# Substitutions in a helical minibinder against the RimM PRC barrel

The target was the PRC barrel domain of ribosome maturation factor RimM from Aliivibrio salmonicida: SEDEFYWRELFGMEVVTSQGYGLGIVDDIFETGSNDVLVVKANLKDAFGKKERLIPFIDEQVIKVIDREAQRIEVDWDPGF

The starting design was a 74-residue minibinder: SLKEKYEFLKDRLIPLYNEYKDDKRFIKIIKYFEKIKIKYENIDENDEEAIRYVRRLIMAAFIDLYLFEKALNQ

Computed backbone of the complex, before any changes:
Amino acid sequence: SEDEFYWRELFGMEVVTSQGYGLGIVDDIFETGSNDVLVVKANLKDAFGKKERLIPFIDEQVIKVIDREAQRIEVDWDPGF
Amino acid sequence: SLKEKYEFLKDRLIPLYNEYKDDKRFIKIIKYFEKIKIKYENIDENDEEAIRYVRRLIMAAFIDLYLFEKALNQ
């Protein structure tokens, strides 16, 4: 049951880089045959002009911390990508 | 457009092939590109779900390529 509902817990979480840049809010998650991918809806005034970002859900390599209490996911990700 | 994303992905992979054809991570990317190519070439332009799926596959391949190239520069 935990595996079955894992993705639902991530919806709405804030995604920030390890350097503190806010990438946006988790809006969707999809499978690709390689990694699961977070669809992160960017903030309206995003400094890099992005409307959304696709962030691979790869523990340790990309996903650094999932903080349920703060509703935040910390990632190692280039905000310009 | 889907075509622009597909062609850009293809153009990014071509120059890397000769140098990295024996690299396990690059081989995985090429296998995913071959899957994408088949789906793209046979896509029904009226099938919105298929178009969305192939677009996401292309973007996932770009992500894998980005991570591969980032690892080379460490």

The target site combined hydrophobic residues (F30, V37, V39, L54, P56, I58, W77 and F81), acidic strand residues (D27, D28, E31 and E52) and a polar loop from T32 to N35.

All structures and effects on binding described here came from computed models of the complex, and none was measured. Each candidate was made from the best design so far, called the parent, and compared with it.

## Y53→H + R56→Q + Y66→M

These substitutions replaced two tyrosines and an arginine in binder helix 3. The starting design could not be placed reliably on the target, so the old residues had no assignable contacts.

Against the parent, this candidate lost on predicted affinity. Its placement was also uncertain, leaving no contacts to explain the loss.

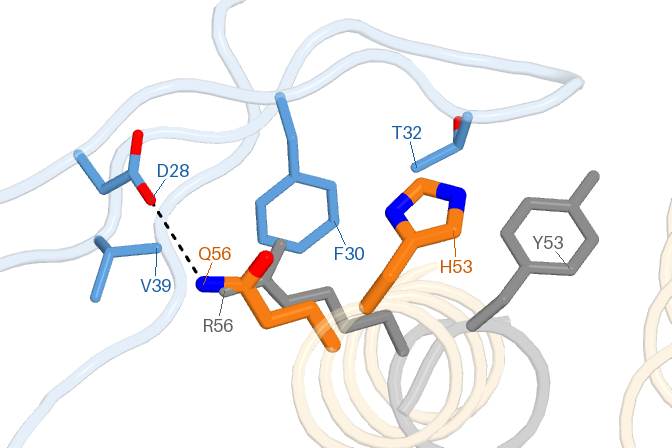
Binder R56→Q and Y53→H are shown with old side chains in gray, new ones in orange, and target D28, F30, T32 and V39 in blue. Each close-up shows one of several predicted models, with close polar atoms joined by dashes; the description keeps to bonds found in a majority of the models.

## L67→N

Binder L67, a helix 3 leucine with no established partners, became a polar asparagine.

The prediction was a worse binder, still without a dependable position. Asparagine is less hydrophobic than leucine and less suited to a helix, and either property may have mattered.

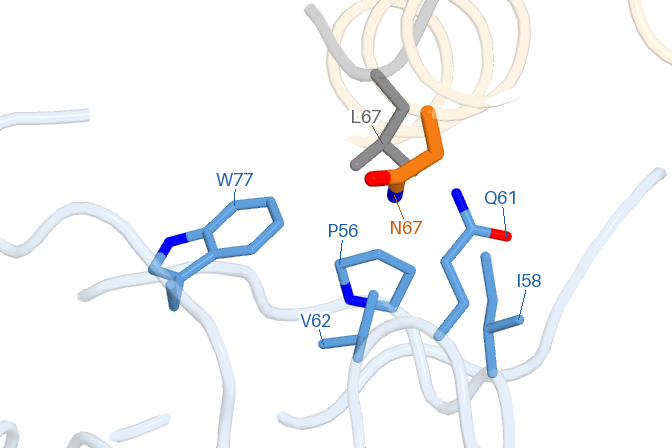
Binder L67→N is shown with target P56, I58, Q61, V62 and W77.

## Y53→Q + D64→T + Y66→H

This candidate exchanged two tyrosines and an aspartate in binder helix 3, all with unknown contacts, for polar, largely uncharged residues.

Following these substitutions, modelled binding was reduced. No clear interface emerged, and the individual effects could not be separated.

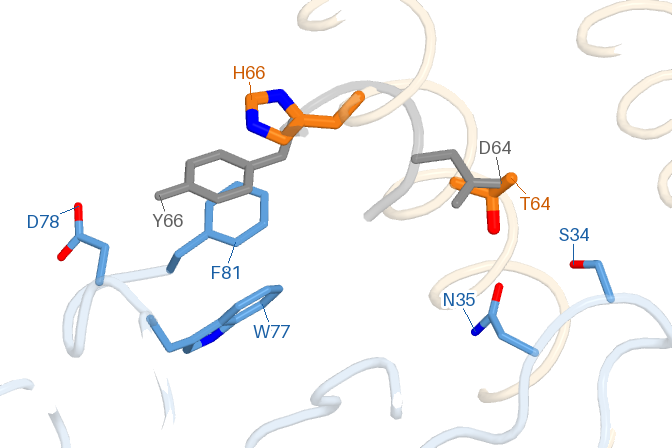
Binder D64→T and Y66→H are shown with target S34, N35, W77, D78 and F81.

## K3→R + Y32→Q

One substitution kept a positive charge in binder helix 1, while the other replaced an aromatic ring in helix 2 with a flexible amide. Neither old residue had defined target contacts.

There was reason to expect stronger binding, and the candidate became the parent. The binder now took a well-defined position, with its Q32 hydrogen bonding to target T32 and resting against target T32 and S34. Binder R3 made no consistent contact. An amide suits such a hydroxyl-bearing loop, so Y32→Q was the likelier contributor, although it was not tested alone.

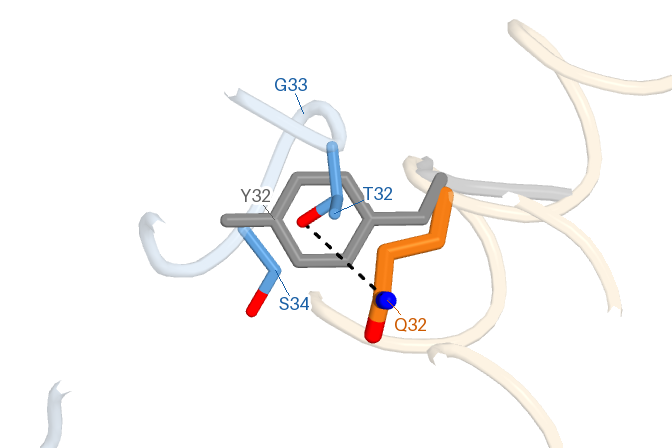
Binder Y32→Q is shown with target T32, G33 and S34, with the old binder laid onto the new pose.

## K35→A + L57→I

Binder K35, in helix 2, only grazed target E31, T32 and G33. Binder L57, in helix 3, lay against target F30 and T32. They became alanine and isoleucine, respectively.

Against the parent, the candidate lost heavily on predicted affinity, and its position became uncertain. Alanine removed a charge near an acidic residue, while isoleucine branches close to the backbone and may have fitted the helix poorly. Either or both could have been responsible.

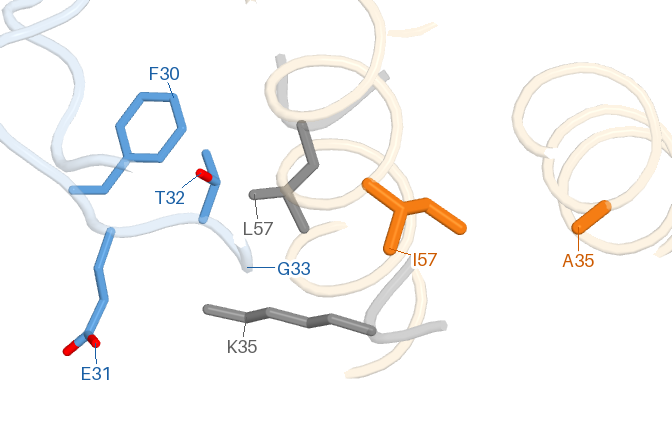
Binder L57→I and K35→A are shown with target F30, E31, T32 and G33.

## K35→Q

Here binder K35, at the fringe of target E31, T32 and G33, was changed alone to neutral glutamine.

The computed result was essentially no change in binding, and the parent was kept. Binder Q35 made no lasting contact, suggesting that neither the lysine's charge nor its glancing contacts were essential.

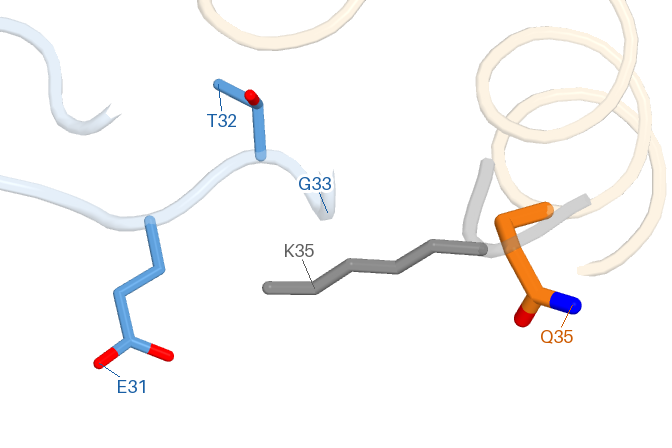
Binder K35→Q is shown with target E31, T32 and G33.

## K35→H + L57→H + A60→S

Histidines replaced binder K35, which brushed target E31 to G33, and binder L57, which touched target F30 and T32. Binder A60, another helix 3 residue against target F30, became serine.

Following these substitutions, predicted binding was reduced, and the binder had no reliable placement. A hydroxyl and an imidazole may have been poor partners for the phenyl ring of target F30, but neither was tested separately.

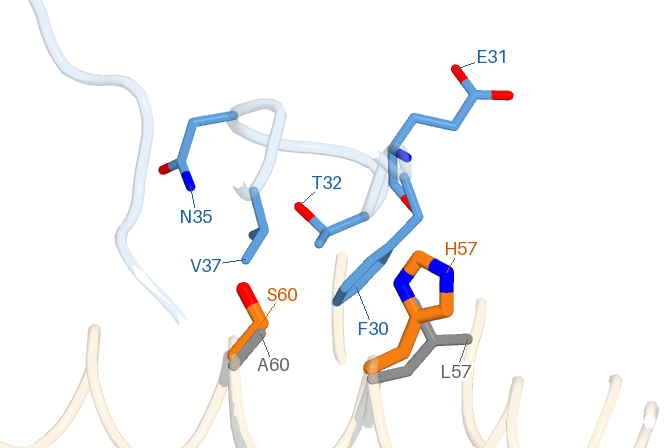
Binder A60→S and L57→H are shown with target F30, E31, T32, N35 and V37, with the candidate laid onto the parent's pose.

## I63→M

Binder I63, in helix 3, nestled among target L54, P56, W77 and F81. Methionine kept the position hydrophobic but made it longer and unbranched.

There was reason to expect much weaker binding, and the model no longer settled on an interface. This single change suggested that the hydrophobic patch was sensitive to shape, favoring compact isoleucine over a more flexible chain.

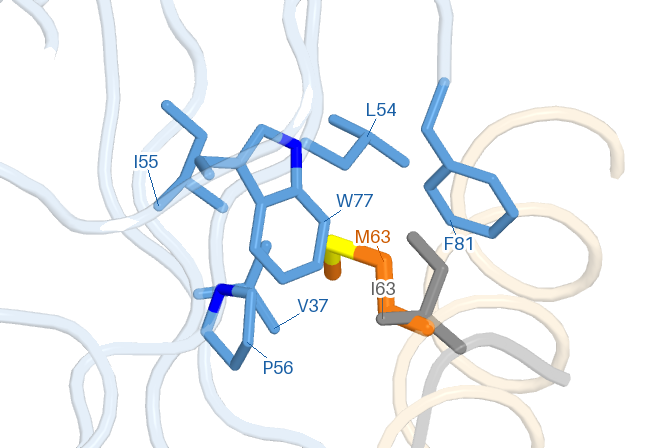
Binder I63→M is shown with target V37, L54, I55, P56, W77 and F81.

## Q32→D

Binder Q32, which hydrogen bonded to target T32 and touched target S34, became a shorter, negatively charged aspartate.

Against the parent, this candidate lost on predicted affinity and could not be positioned with confidence. Aspartate may have fallen short of the loop, and its charge was probably unwelcome near an acidic surface.

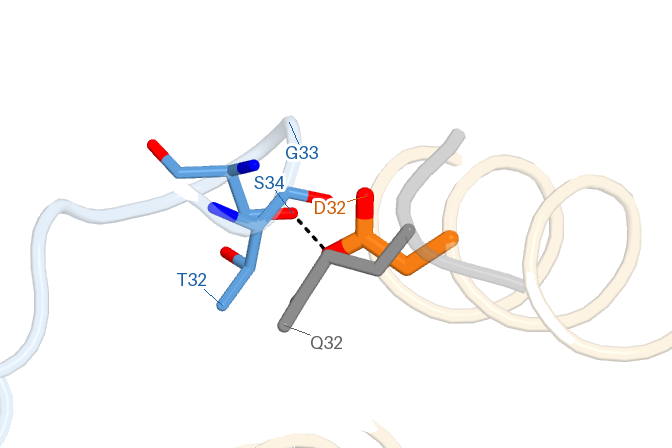
Binder Q32→D is shown with target T32, G33 and S34.

## Y53→H + R56→M

Binder Y53 leaned on target F30. Binder R56 formed salt bridges with target D28 and E52 while lying across target F30 and V39. Histidine and methionine took their places.

The prediction was a worse binder, with no clear placement. Methionine can mimic arginine's hydrocarbon stem but cannot pair with carboxylates, so lost salt bridges were a plausible cause. A contribution from Y53→H could not be excluded.

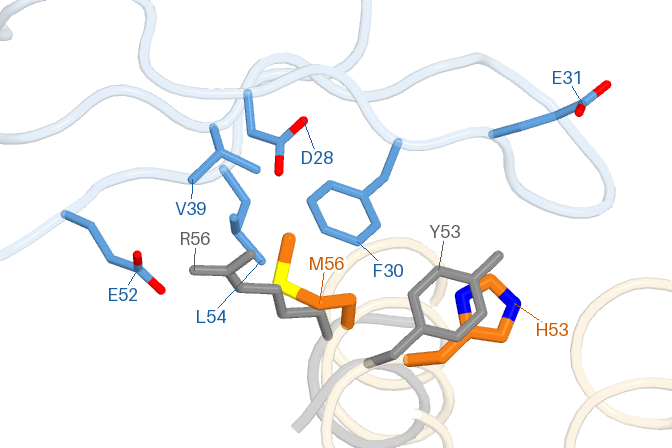
Binder R56→M and Y53→H are shown with target D28, F30, E31, V39, E52 and L54.

## Q32→F + Y66→S

Phenylalanine replaced binder Q32 beside target T32 and S34. Serine replaced binder Y66, which rested on target F81.

Following these substitutions, modelled binding was about unaltered, and the parent stayed. Binder F32 touched the same loop residues without the hydrogen bond, and binder S66 still reached target F81, while binder A60 lost contact with target F30. Packing by the new ring may have made up for the hydrogen bond, though the two substitutions could also have offset each other.

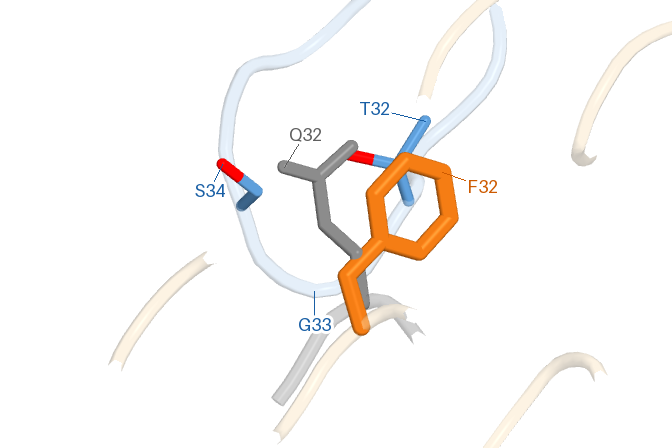
Binder Q32→F is shown with target T32, G33 and S34.

## L57→R

Binder L57, against target F30 and T32, became a long, positively charged arginine.

Binding was expected to be neither stronger nor weaker, so the substitution was not carried forward. Binder R57 kept the same partners, probably because its hydrocarbon stem could stand in for leucine. Its charge formed no salt bridge with the target.

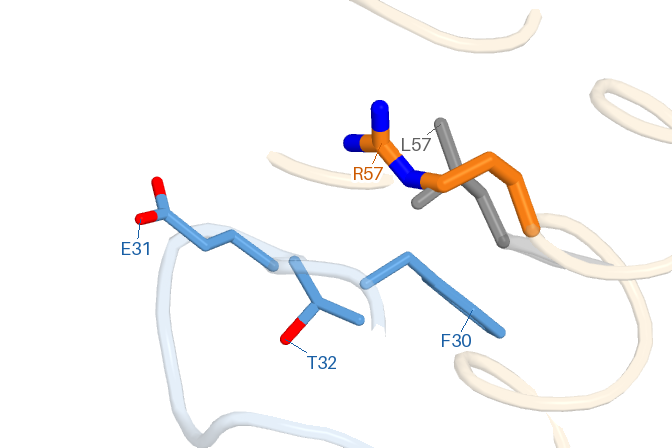
Binder L57→R is shown with target F30, E31 and T32.

## L57→P

The same binder leucine, touching target F30 and T32 from within helix 3, became proline.

Against the parent, the candidate lost on predicted affinity, and its interface was unresolved. Proline lacks the backbone hydrogen needed for helical hydrogen bonding, so it may have distorted the helix carrying binder R56 and I63.

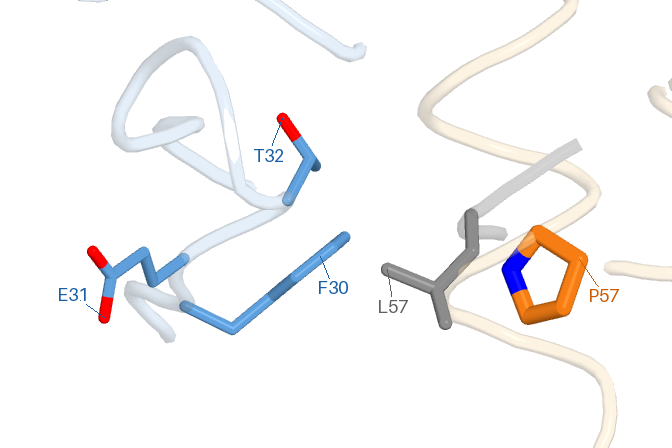
Binder L57→P is shown with target F30, E31 and T32.

## Q32→F + L57→K + D64→N

Binder Q32 contacted target T32 and S34, and binder L57 contacted target F30 and T32. Binder D64, in helix 3, only skimmed target S34, N35, P56 and I58. They became phenylalanine, lysine and asparagine, respectively.

The prediction was a far better binder, and all three substitutions passed into the new parent. Binder N64 hydrogen bonded to target T32 and N35, binder F32 lay against target T32, and binder K57 touched target F30. Elsewhere, binder K28 now met target G33, and binder L67 met target P56.

Replacing a carboxylate with an amide removed a negative charge and supplied a hydrogen bond donor, making D64→N an attractive explanation. The earlier ties involving Q32→F and L57→R fitted that reading, but the gain could only be credited to the combination.

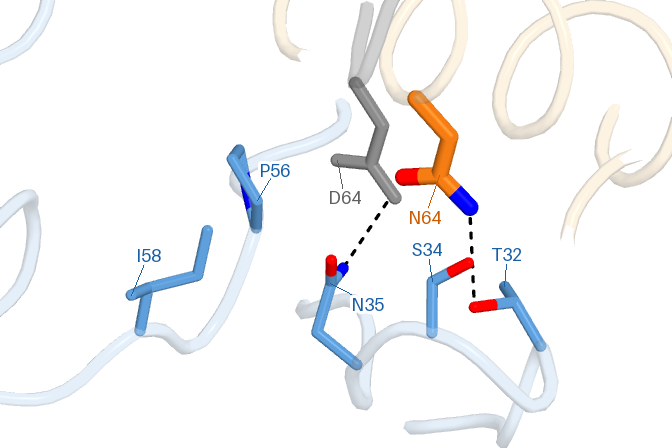
Binder D64→N is shown with target T32, S34, N35, P56 and I58.

## Y53→K

In this parent, binder Y53 in helix 3 no longer made a consistent target contact. It became lysine.

Following Y53→K, predicted binding was enhanced, and the candidate became the parent. Binder K53 made no steady contact either, and binder K57 lost its contact with target F30, so the contacts did not explain the gain. Longer-range attraction to the acidic target was one possibility.

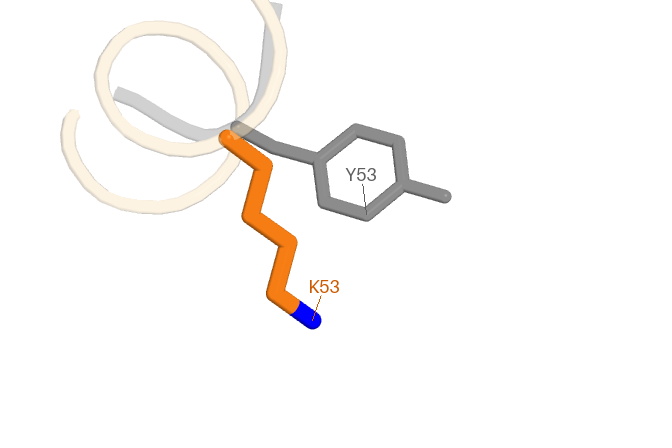
Binder Y53→K is shown with no target residue close enough to be drawn.

## F32→S

Binder F32, in helix 2, rested against target T32. Serine replaced its ring with a small hydroxyl group.

There was reason to expect much weaker binding, and the binder lost its defined position. Together with the aspartate result, this suggested that short side chains could not reach the target loop as glutamine and phenylalanine did. Size was probably not sufficient, however, since the starting design had tyrosine here and no reliable placement.

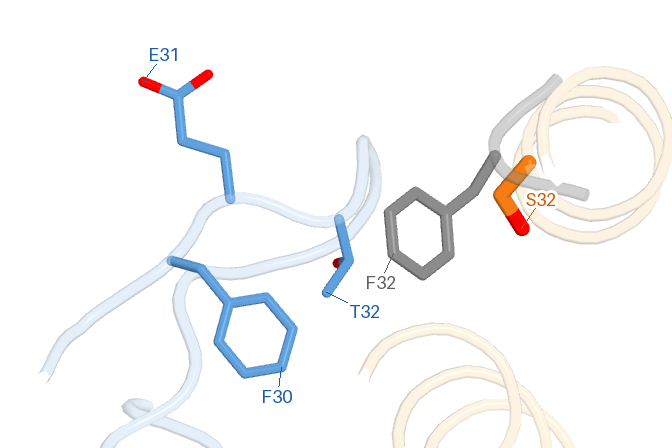
Binder F32→S is shown with target F30, E31 and T32.

## The resulting design

The best design overall carried K3→R + Y32→F + Y53→K + L57→K + D64→N relative to the start. It had a confidently modelled interface and was predicted to bind far better than the starting design.

Its sequence was: SLREKYEFLKDRLIPLYNEYKDDKRFIKIIKFFEKIKIKYENIDENDEEAIRKVRRKIMAAFINLYLFEKALNQ

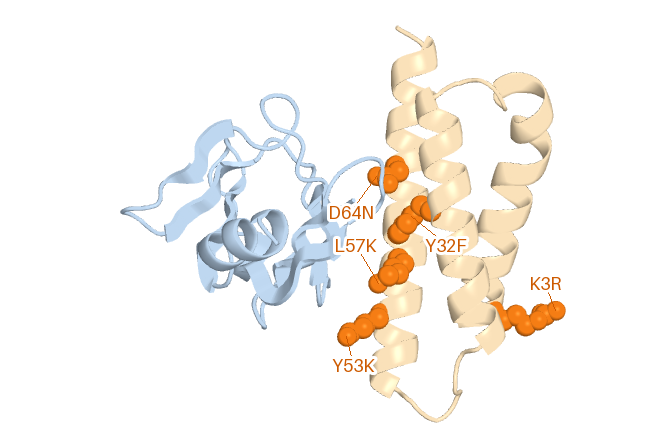
The whole final complex is shown with the target in pale blue, the binder in pale orange, and side chains that differ from the start as orange spheres.

## What this target wanted from a binder

The predictions favored an interface carried mainly by binder helix 3. Arginine at binder position 56 paired with target D28 and E52 while covering target F30 and V39. Isoleucine at 63 fitted among target L54, P56, W77 and F81, and asparagine at 64 hydrogen bonded to target T32 and N35. Binder A60, Y66 and L67 added packing against target F30, F81 and P56, respectively.

On binder helix 2, the models favored phenylalanine or glutamine at position 32 to reach the target loop, with binder K28 beside target G33. They also favored lysine at binder position 53, outside direct contact, and accepted helix-friendly leucine, arginine or lysine at 57.

The clearest choices to avoid in the binder were methionine at 63, serine or aspartate at 32, proline at 57 and asparagine at 67, each of which lowered predicted binding on its own. Replacing binder R56 or A60, or placing isoleucine or histidine at 57, was also disfavored, although those changes were only tested alongside others.